Designing a nanobody against the transcriptional regulatory protein pdtaR

The target is the transcriptional regulatory protein pdtaR, or possibly one domain of it, from Candidatus Aminicenantes bacterium ADurb.Bin147. Its binding site combines helical surface with adjoining loops, and the binder is a nanobody of 122 residues. All structures and outcomes here are computed, with no laboratory measurement behind them.

Target sequence: MTEAAGRPLILIVEDEIIIAMEIQVRLESAGFAVCGLASSGEKAITLAREKNPDLVLMDITLKGPLDGLETAGRIQAEKSIPVIFLSATDDEAVLRRIREARLGLSLAKPFKEADLIAAVRVSLGL

Starting nanobody: QVQLAESGGGLVQAGGSLRLSCAASGRTYSGAPMGWFRQAPGKERDFVAGIVGIGDSTYYADSVKGRFTITRDNYKNTLYLQMDSLKPEDTAVYYCKGQDYPNYYLGGIAVWGQGTLVTVSS

Modelled complex:
């Protein structure tokens, strides 16, 4: 069910800043809002808590002590927020973990803009 | 494959200006995400400025906002960084970064230039 209180709010977690900015521009053009860009798991947890996004895009590979799967787990332990994972191509062990634990959808990098938008809409029930 | 080559670095007095260039060759496309990063001695590589999309949306690190301007020329496939009001803290090797994939794909492979040294004397 969709309630129109404003544009859905997305947090982007990606340590490659120009990729994160590109994703932001594409999501905003498609009618979504971006509440922040986080380059680490720790920053992502802080922003998710402060900004209360409707969805998190989560790169699995992050610099620092928390990877994307652990970061998503910590966010989801506090709030029921859907997560879409962005993964390196052909990482079958990671993809299996996501699927078996029902952590969220995933997109393999590089991914098409259309597939990102579709995944976001599905995750938000749109 | 895309290749990136930076130029324009050098020695400049504080308060001065420099313009860096990054020539992109090989497989390029309009609106490709590109950016400038810098690495000061003993420090990690930090974001300076980025430009993305067909409309050239620009972003700047707080430390350079208002002093640096990122632009690009799609005919020459060249990214620029105009650096004004330079400070000794701006001393670093400046790197150009891009993406090796068509613009309808996201999250492609990062490509770096070799870097150009900027030294700002007090």
């Amino acid at each position: 069910m969709t309630e129109a209180a404003g544009r859905p709010l997305i947090l982007i977690v990606e340590d490659e800043i120009i990729i994160a900015m590109e994703i932001q521009v594409r999501l905003e053009s498609a009618g979504f809002a971006v509440c922040g860009l986080a380059s680490s798991g720790e920053k992502a947890i802080t922003l998710a808590r402060e900004k209360n996004p409707d969805l998190v895009l989560m790169d699995i590979t992050l610099k620092g002590p928390l990877d994307g799967l652990e970061t998503a787990g910590r966010i989801q332990a506090e709030k029921s927020i859907p997560v879409i994972f962005l993964s390196a191509t052909d990482d079958e062990a990671v993809l299996r973990r996501i699927r078996e634990a029902r952590l969220g959808l995933s997109l393999a990098k590089p991914f098409k803009e259309a597939d990102l938008i579709a995944a976001v809409r599905v995750s938000l029930g749109l | 494959q895309v290749q990136l080559a930076e130029s324009g670095g050098g020695l400049v007095q504080a308060g001065g200006s420099l313009r860096l260039s990054c020539a992109a060759s090989g497989r390029t496309y309009s609106g490709a995400p590109m950016g400038w990063f810098r690495q000061a001695p003993g420090k990690e590589r930090d974001f300076v400025a980025g430009i993305v999309g067909i409309g050239d949306s620009t972003y700047y690190a707080d430390s350079v906002k208002g002093r640096f301007t990122i632009t690009r020329d799609n005919y020459k496939n060249t990214l620029y960084l105009q650096m004004d009001s330079l400070k000794p803290e701006d001393t670093a090797v400046y790197y150009c970064k891009g993406q090796d994939y068509p613009n309808y794909y996201l999250g492609g492979i990062a490509v770096w230039g070799q870097g150009t040294l900027v030294t700002v004397s007090s």

Residues are numbered sequentially along each chain, without an antibody numbering scheme. On the target, the site comprises a helical stretch from I17 to R26, the loop residue E16 just before it, and a loop from K109 to K112 that leads into the helical residues E113 and L116.

In the starting model, the nanobody's P33 (CDR1), F37 and F47 (framework), and V52 and Y59 (CDR2) cover the target's I17, I18, M21, E22 and V25. In CDR3, K97 forms a salt bridge with target E16, while residues 101 to 106 reach target E22, R26 and P110 to E113. Every substitution below is in the nanobody, and each mutant is made from and compared with the running best, initially the starting design.

Mutant 1. Y105H is a predicted setback. This CDR3 tyrosine lies against the target's P110, F111 and K112. Histidine touches the same residues, and nanobody Y101 gains a hydrogen bond to target E22, so no lost contact explains the result. The smaller, more polar ring may be a poorer cover for the proline and the hydrocarbon part of the lysine. Tyrosine stays.

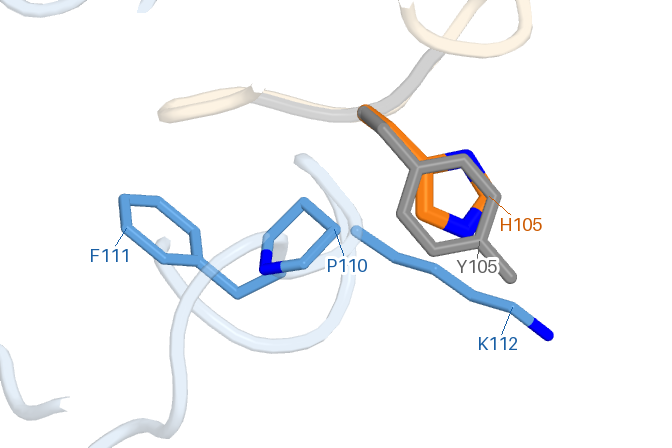
Y105H beside target P110, F111 and K112, with the old side chain in gray, the new one in orange and target residues in blue, as in all the close-ups. The close-ups each come from a single predicted structure, whose polar contacts are dashed; the text goes by what most predictions agree on, which may be fewer bonds.

Mutant 2. With Y59K, the complex is predicted to be more tightly bound. The CDR2 tyrosine rests on target M21, whereas lysine reaches both M21 and I17. Meanwhile, framework F37 loses contact with target I17, and F47 with M21. Lysine forms no salt bridge, so the likelier benefit is a flexible hydrocarbon stem that lies along the hydrophobic patch while its charged tip can remain in water. This mutant becomes the running best.

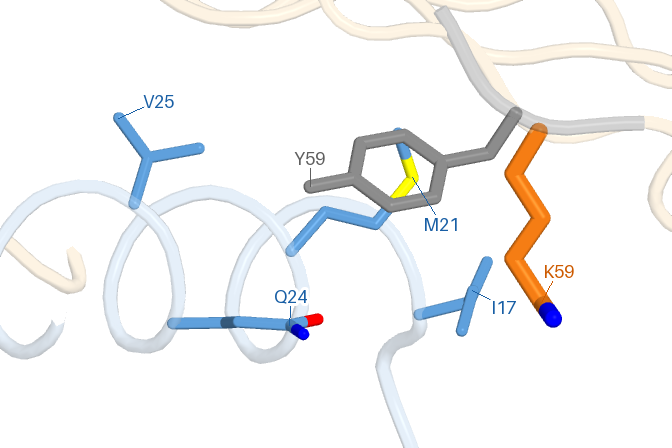
Y59K with target I17, M21, Q24 and V25.

Mutant 3. The outcome of Y104I is no real change in predicted binding. This CDR3 residue makes a backbone-to-backbone hydrogen bond with target E113, and isoleucine preserves it. The backbone of nanobody N103 also regains a hydrogen bond to target R26 that was present in the starting model. A main-chain contact needs no aromatic ring, which probably explains the tolerance. The substitution is not kept.

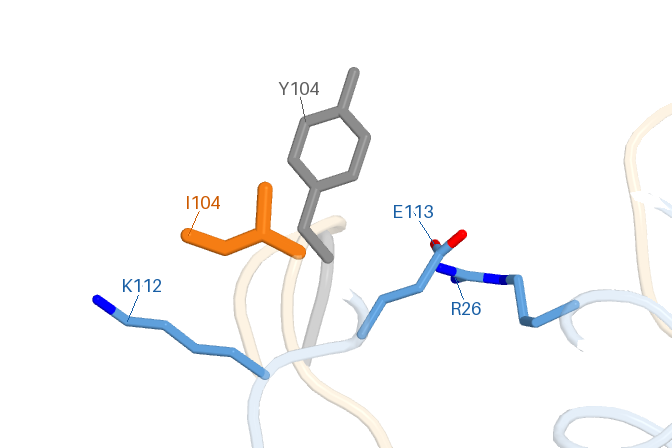
Y104I with target R26, K112 and E113.

Mutant 4. L106H amounts to a large predicted setback. The CDR3 leucine sits against target E22, R26 and F111, bridging the helix and the loop, and its backbone is hydrogen-bonded to that of F111. Histidine keeps this bond and touches E22 and F111, but loses R26. A flat, polar ring seems ill suited to a space lined by a phenyl group and the hydrocarbon stems of charged residues. Leucine stays.

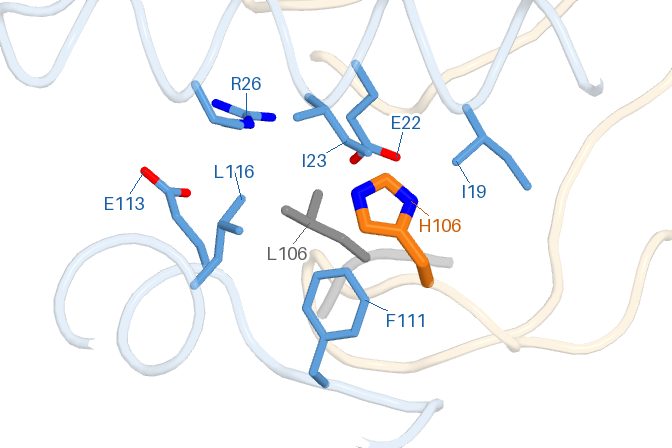
L106H among target residues including E22, R26, F111 and E113.

Mutant 5. With G107P, the modelled complex seems more loosely bound. This CDR3 glycine only grazes target I19, K109 and P110. Proline makes fuller contact with I19 and K109, and nanobody Y101 comes to rest on target E22. The added contact evidently does not pay, perhaps because the loop needs the backbone freedom or the small size of glycine. The running best is unchanged.

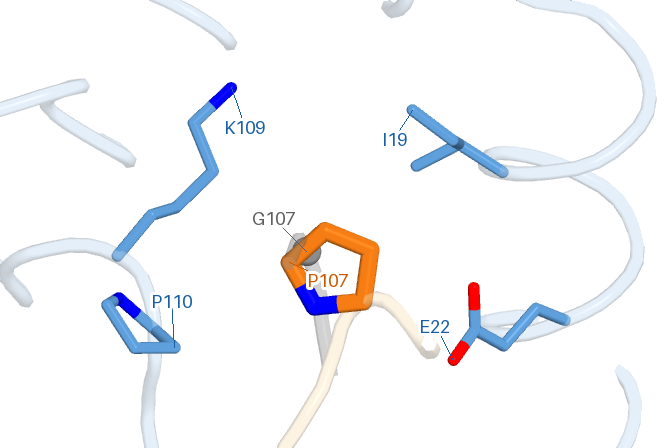
G107P with target I19, E22, K109 and P110.

Mutant 6. The outcome of G50K is a large loss of predicted binding. The CDR2 glycine lies just within reach of target I18 and M21. With lysine, the nanobody cannot be placed reliably on the target, so new contacts cannot be described. A plausible reading is that a long, charged side chain has no room against this hydrophobic patch. Glycine is retained.

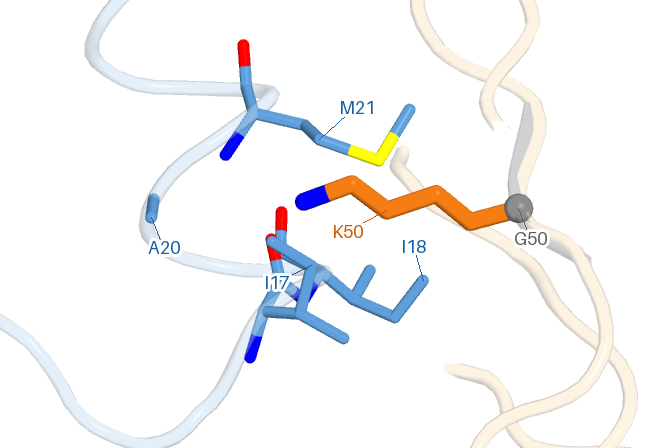
G50K, with the mutant laid onto the earlier design's pose, near target I17, I18, A20 and M21.

Mutant 7. L106R counts as a major predicted setback. Arginine keeps the contacts with target E22 and F111, including the backbone bond, and forms salt bridges with E22 and E113. However, it replaces leucine's packing against target R26 with a close approach of like charges. That repulsion, together with the cost of removing a charged group from water, may outweigh the salt bridges. The mutant is set aside.

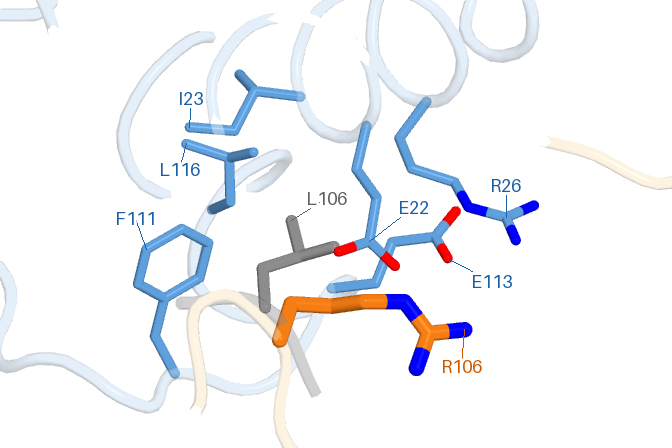
L106R among target residues including E22, R26, F111 and E113.

Mutant 8. With Y105W, the complex is predicted to be about as tightly bound as before. In the running best, the tyrosine touches target P110 and K112, and tryptophan extends this to F111. Elsewhere, nanobody Q99 gains a hydrogen bond to target E22, and L106 reaches target E113. The loop appears to accept a larger ring without rewarding it, so tyrosine stays.

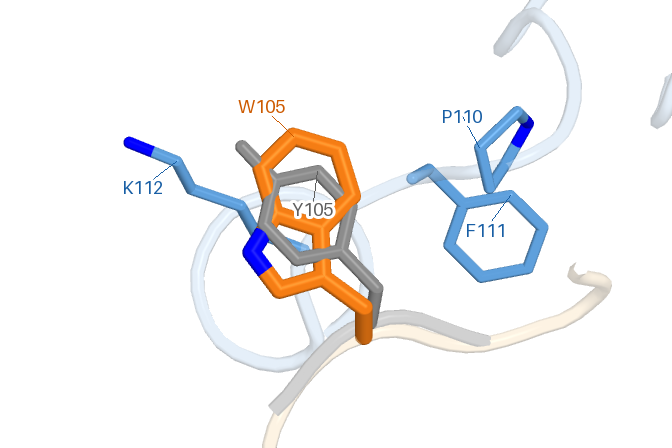
Y105W with target P110, F111 and K112.

Mutant 9. The outcome of G107I is a steep loss of predicted binding. Where glycine makes only glancing contact, isoleucine presses on target I19 and F111 and forms a backbone-to-backbone hydrogen bond with F111. Nanobody Y29 gains a hydrogen bond to target R26, but Y104 loses its backbone bond to E113. The added bulk probably shifts CDR3 along the target loop. As with proline, more contact accompanies a poorer result, and glycine remains.

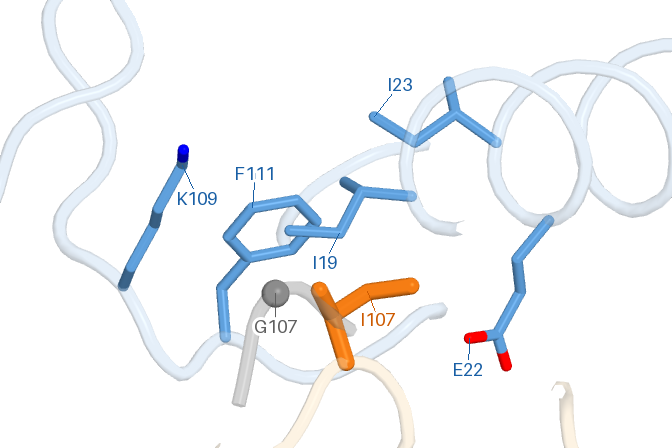
G107I with target I19, E22, I23, K109 and F111.

Mutant 10. M34F is predicted to be a neutral change. Methionine and phenylalanine at this CDR1 position both do no more than brush target I18, and the only new contact is the return of the bond from the nanobody's N103 backbone to target R26. The side chain appears to have little part in the interface. The substitution is not carried forward.

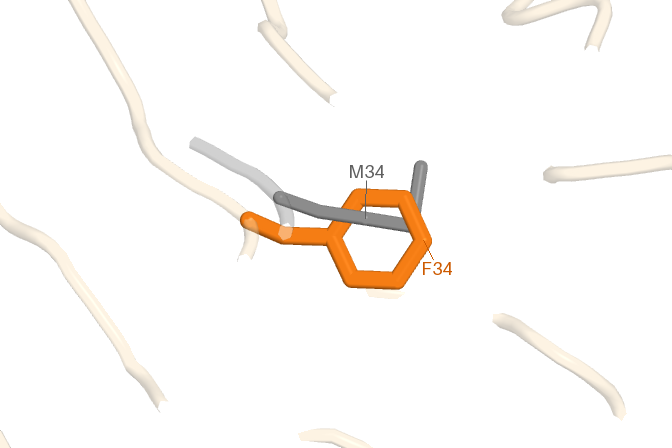
M34F, with no target residue close enough to be drawn.

Mutant 11. With Y105F, the modelled complex seems just as tightly bound. Phenylalanine keeps tyrosine's contacts with target P110 and K112 and adds F111. The hydroxyl group therefore looks dispensable. Taken with the histidine and tryptophan mutants, this suggests that the position needs a largely nonpolar ring at least the size of a phenyl group. The running best keeps tyrosine.

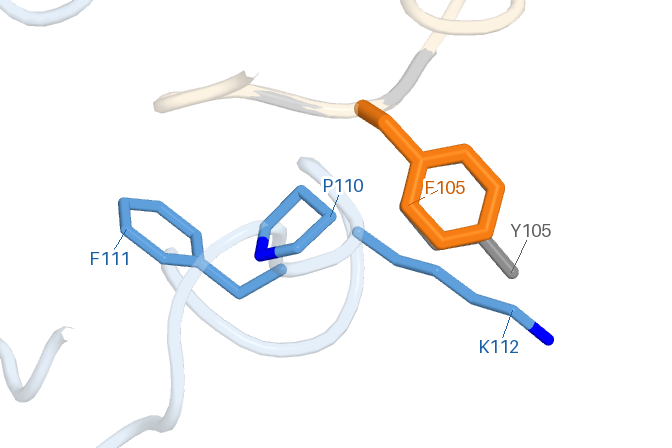
Y105F with target P110, F111 and K112.

Mutant 12. The outcome of L106D is a severe loss of predicted binding. Aspartate gives up all of leucine's contacts, including the backbone bond to target F111, and touches only P110. Nanobody Y104 loses its bond to target E113, Y105 leaves P110, and K59 now reaches target L37, all of which suggests a shifted pose. A short, negative side chain probably fails to fill the space and is repelled by target E22 and E113. Leucine is retained.

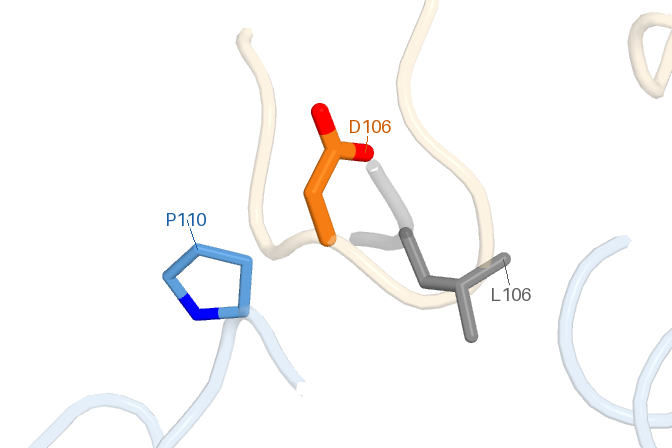
L106D, with the old binder laid onto the new pose, beside target P110.

Mutant 13. G50V is a setback in the prediction. Valine turns glycine's light touch on target I18 and M21 into packing, while nanobody K97 gains contact with target I18, and L106 with I23 and E113. These gains do not explain the decline. Since hydrophobic valine and charged lysine both fare worse than glycine, the limit here is probably space, with lysine's length and charge adding to the cost. Glycine stays.

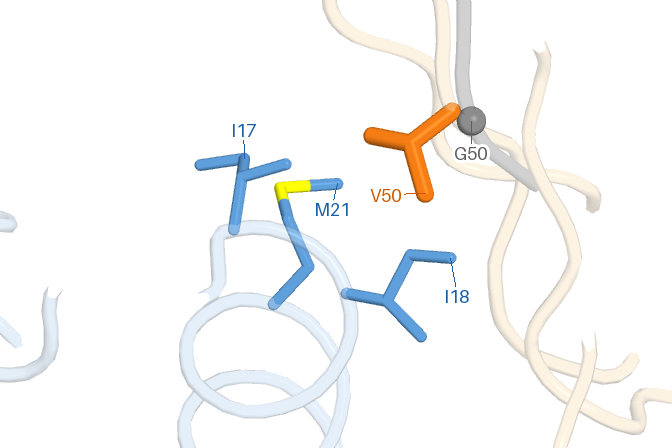
G50V with target I17, I18 and M21.

Mutant 14. With P33T, the complex is expected to be more loosely bound. The CDR1 proline sits against target I18 and E22. Threonine keeps both, adds M21, and hydrogen-bonds to E22 through its side chain and its backbone. Again the contacts do not account for the result. Proline may hold CDR1 in a useful shape, and the new bonds may merely replace bonds to water. The mutant is dropped.

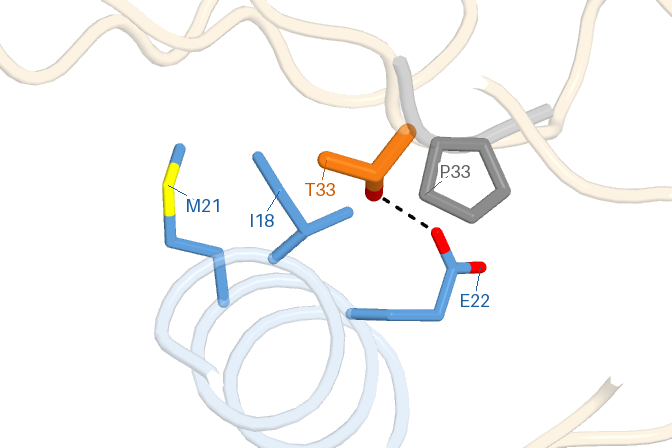
P33T with target I18, M21 and E22.

Mutant 15. The outcome of L106I is a gain in predicted binding. Isoleucine keeps leucine's packing against target E22, R26 and F111 and the backbone bond to F111, and it also reaches E113. The two side chains match in size and are both nonpolar, so the gain probably comes from shape. Branching next to the backbone may fit the space better and favor the extended conformation that pairs with the target loop. L106I joins Y59K in the running best.

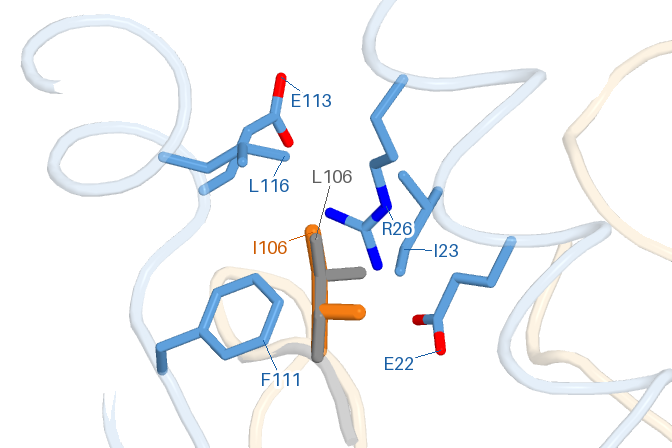
L106I among target residues including E22, R26, F111 and E113.

Mutant 16. V52H is a large predicted setback. The CDR2 valine lies on target M21 and V25, and histidine keeps only V25. A small aliphatic group suits this hydrophobic face of the helix, whereas a larger, polar ring apparently cannot settle against the methionine. Valine stays.

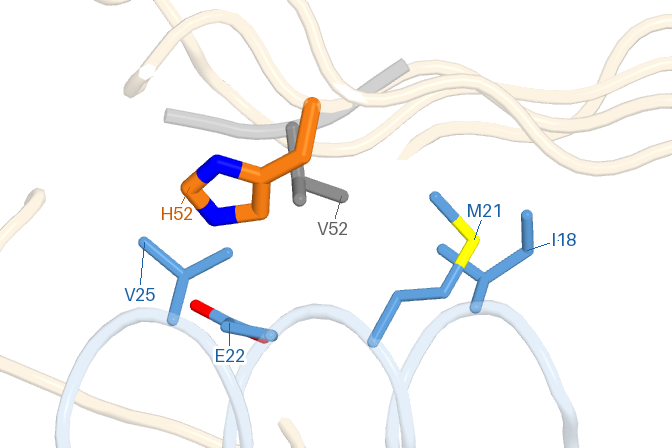
V52H with target I18, M21, E22 and V25.

Mutant 17. With I106T, the modelled complex seems more loosely bound. Threonine preserves the contacts with target E22 and F111 and the backbone bond, but trades packing on R26 for a hydrogen bond to it and no longer reaches E113. It branches as isoleucine does, yet is smaller and polar, so branching alone seems insufficient without hydrophobic bulk. Isoleucine is retained.

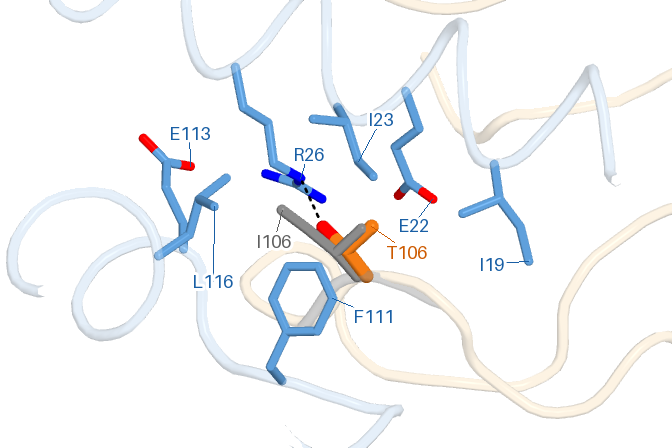
I106T among target residues including E22, R26, F111 and E113.

The best design overall is Y59K+L106I. It is predicted to bind better than the starting nanobody, and its interface is modelled with confidence.

Final nanobody: QVQLAESGGGLVQAGGSLRLSCAASGRTYSGAPMGWFRQAPGKERDFVAGIVGIGDSTKYADSVKGRFTITRDNYKNTLYLQMDSLKPEDTAVYYCKGQDYPNYYIGGIAVWGQGTLVTVSS

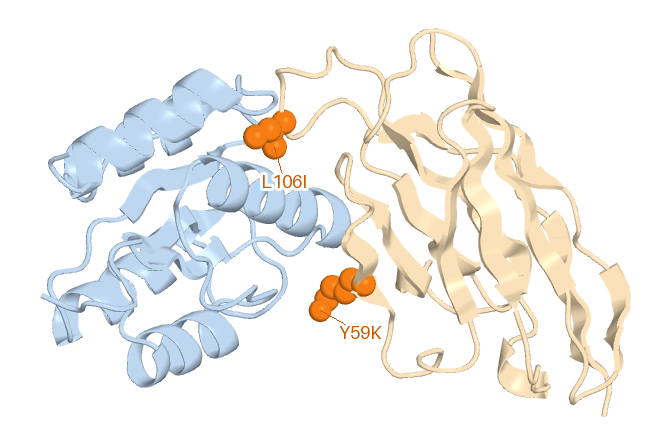
The whole final complex, with the target in pale blue, the nanobody in pale orange and the side chains changed by Y59K+L106I as orange spheres.

For this target, the predictions favor a binder that covers the hydrophobic face of the helix and pairs its backbone with the neighboring loop. Nanobody position 106 links these regions and does best with isoleucine, set among target E22, R26, F111 and E113. Polar or charged residues there are disfavored, even when they form hydrogen bonds or salt bridges. Position 105 suits tyrosine, phenylalanine or tryptophan over target P110 to K112, but not histidine. Position 104 supplies a backbone bond to target E113 and accepts isoleucine as readily as tyrosine, while position 34 accepts methionine or phenylalanine.

Along the helix, the predictions favor valine over histidine at nanobody position 52, against target M21 and V25, lysine over tyrosine at 59, against I17 and M21, and proline over threonine at 33, against E22. The framework contacts of F37 and F47 and the salt bridge from K97 to target E16 persist in the final model, though no mutant tests them. Positions 50 and 107 are best left as glycine, since every larger residue tried at either lowers predicted binding, even when it adds contacts.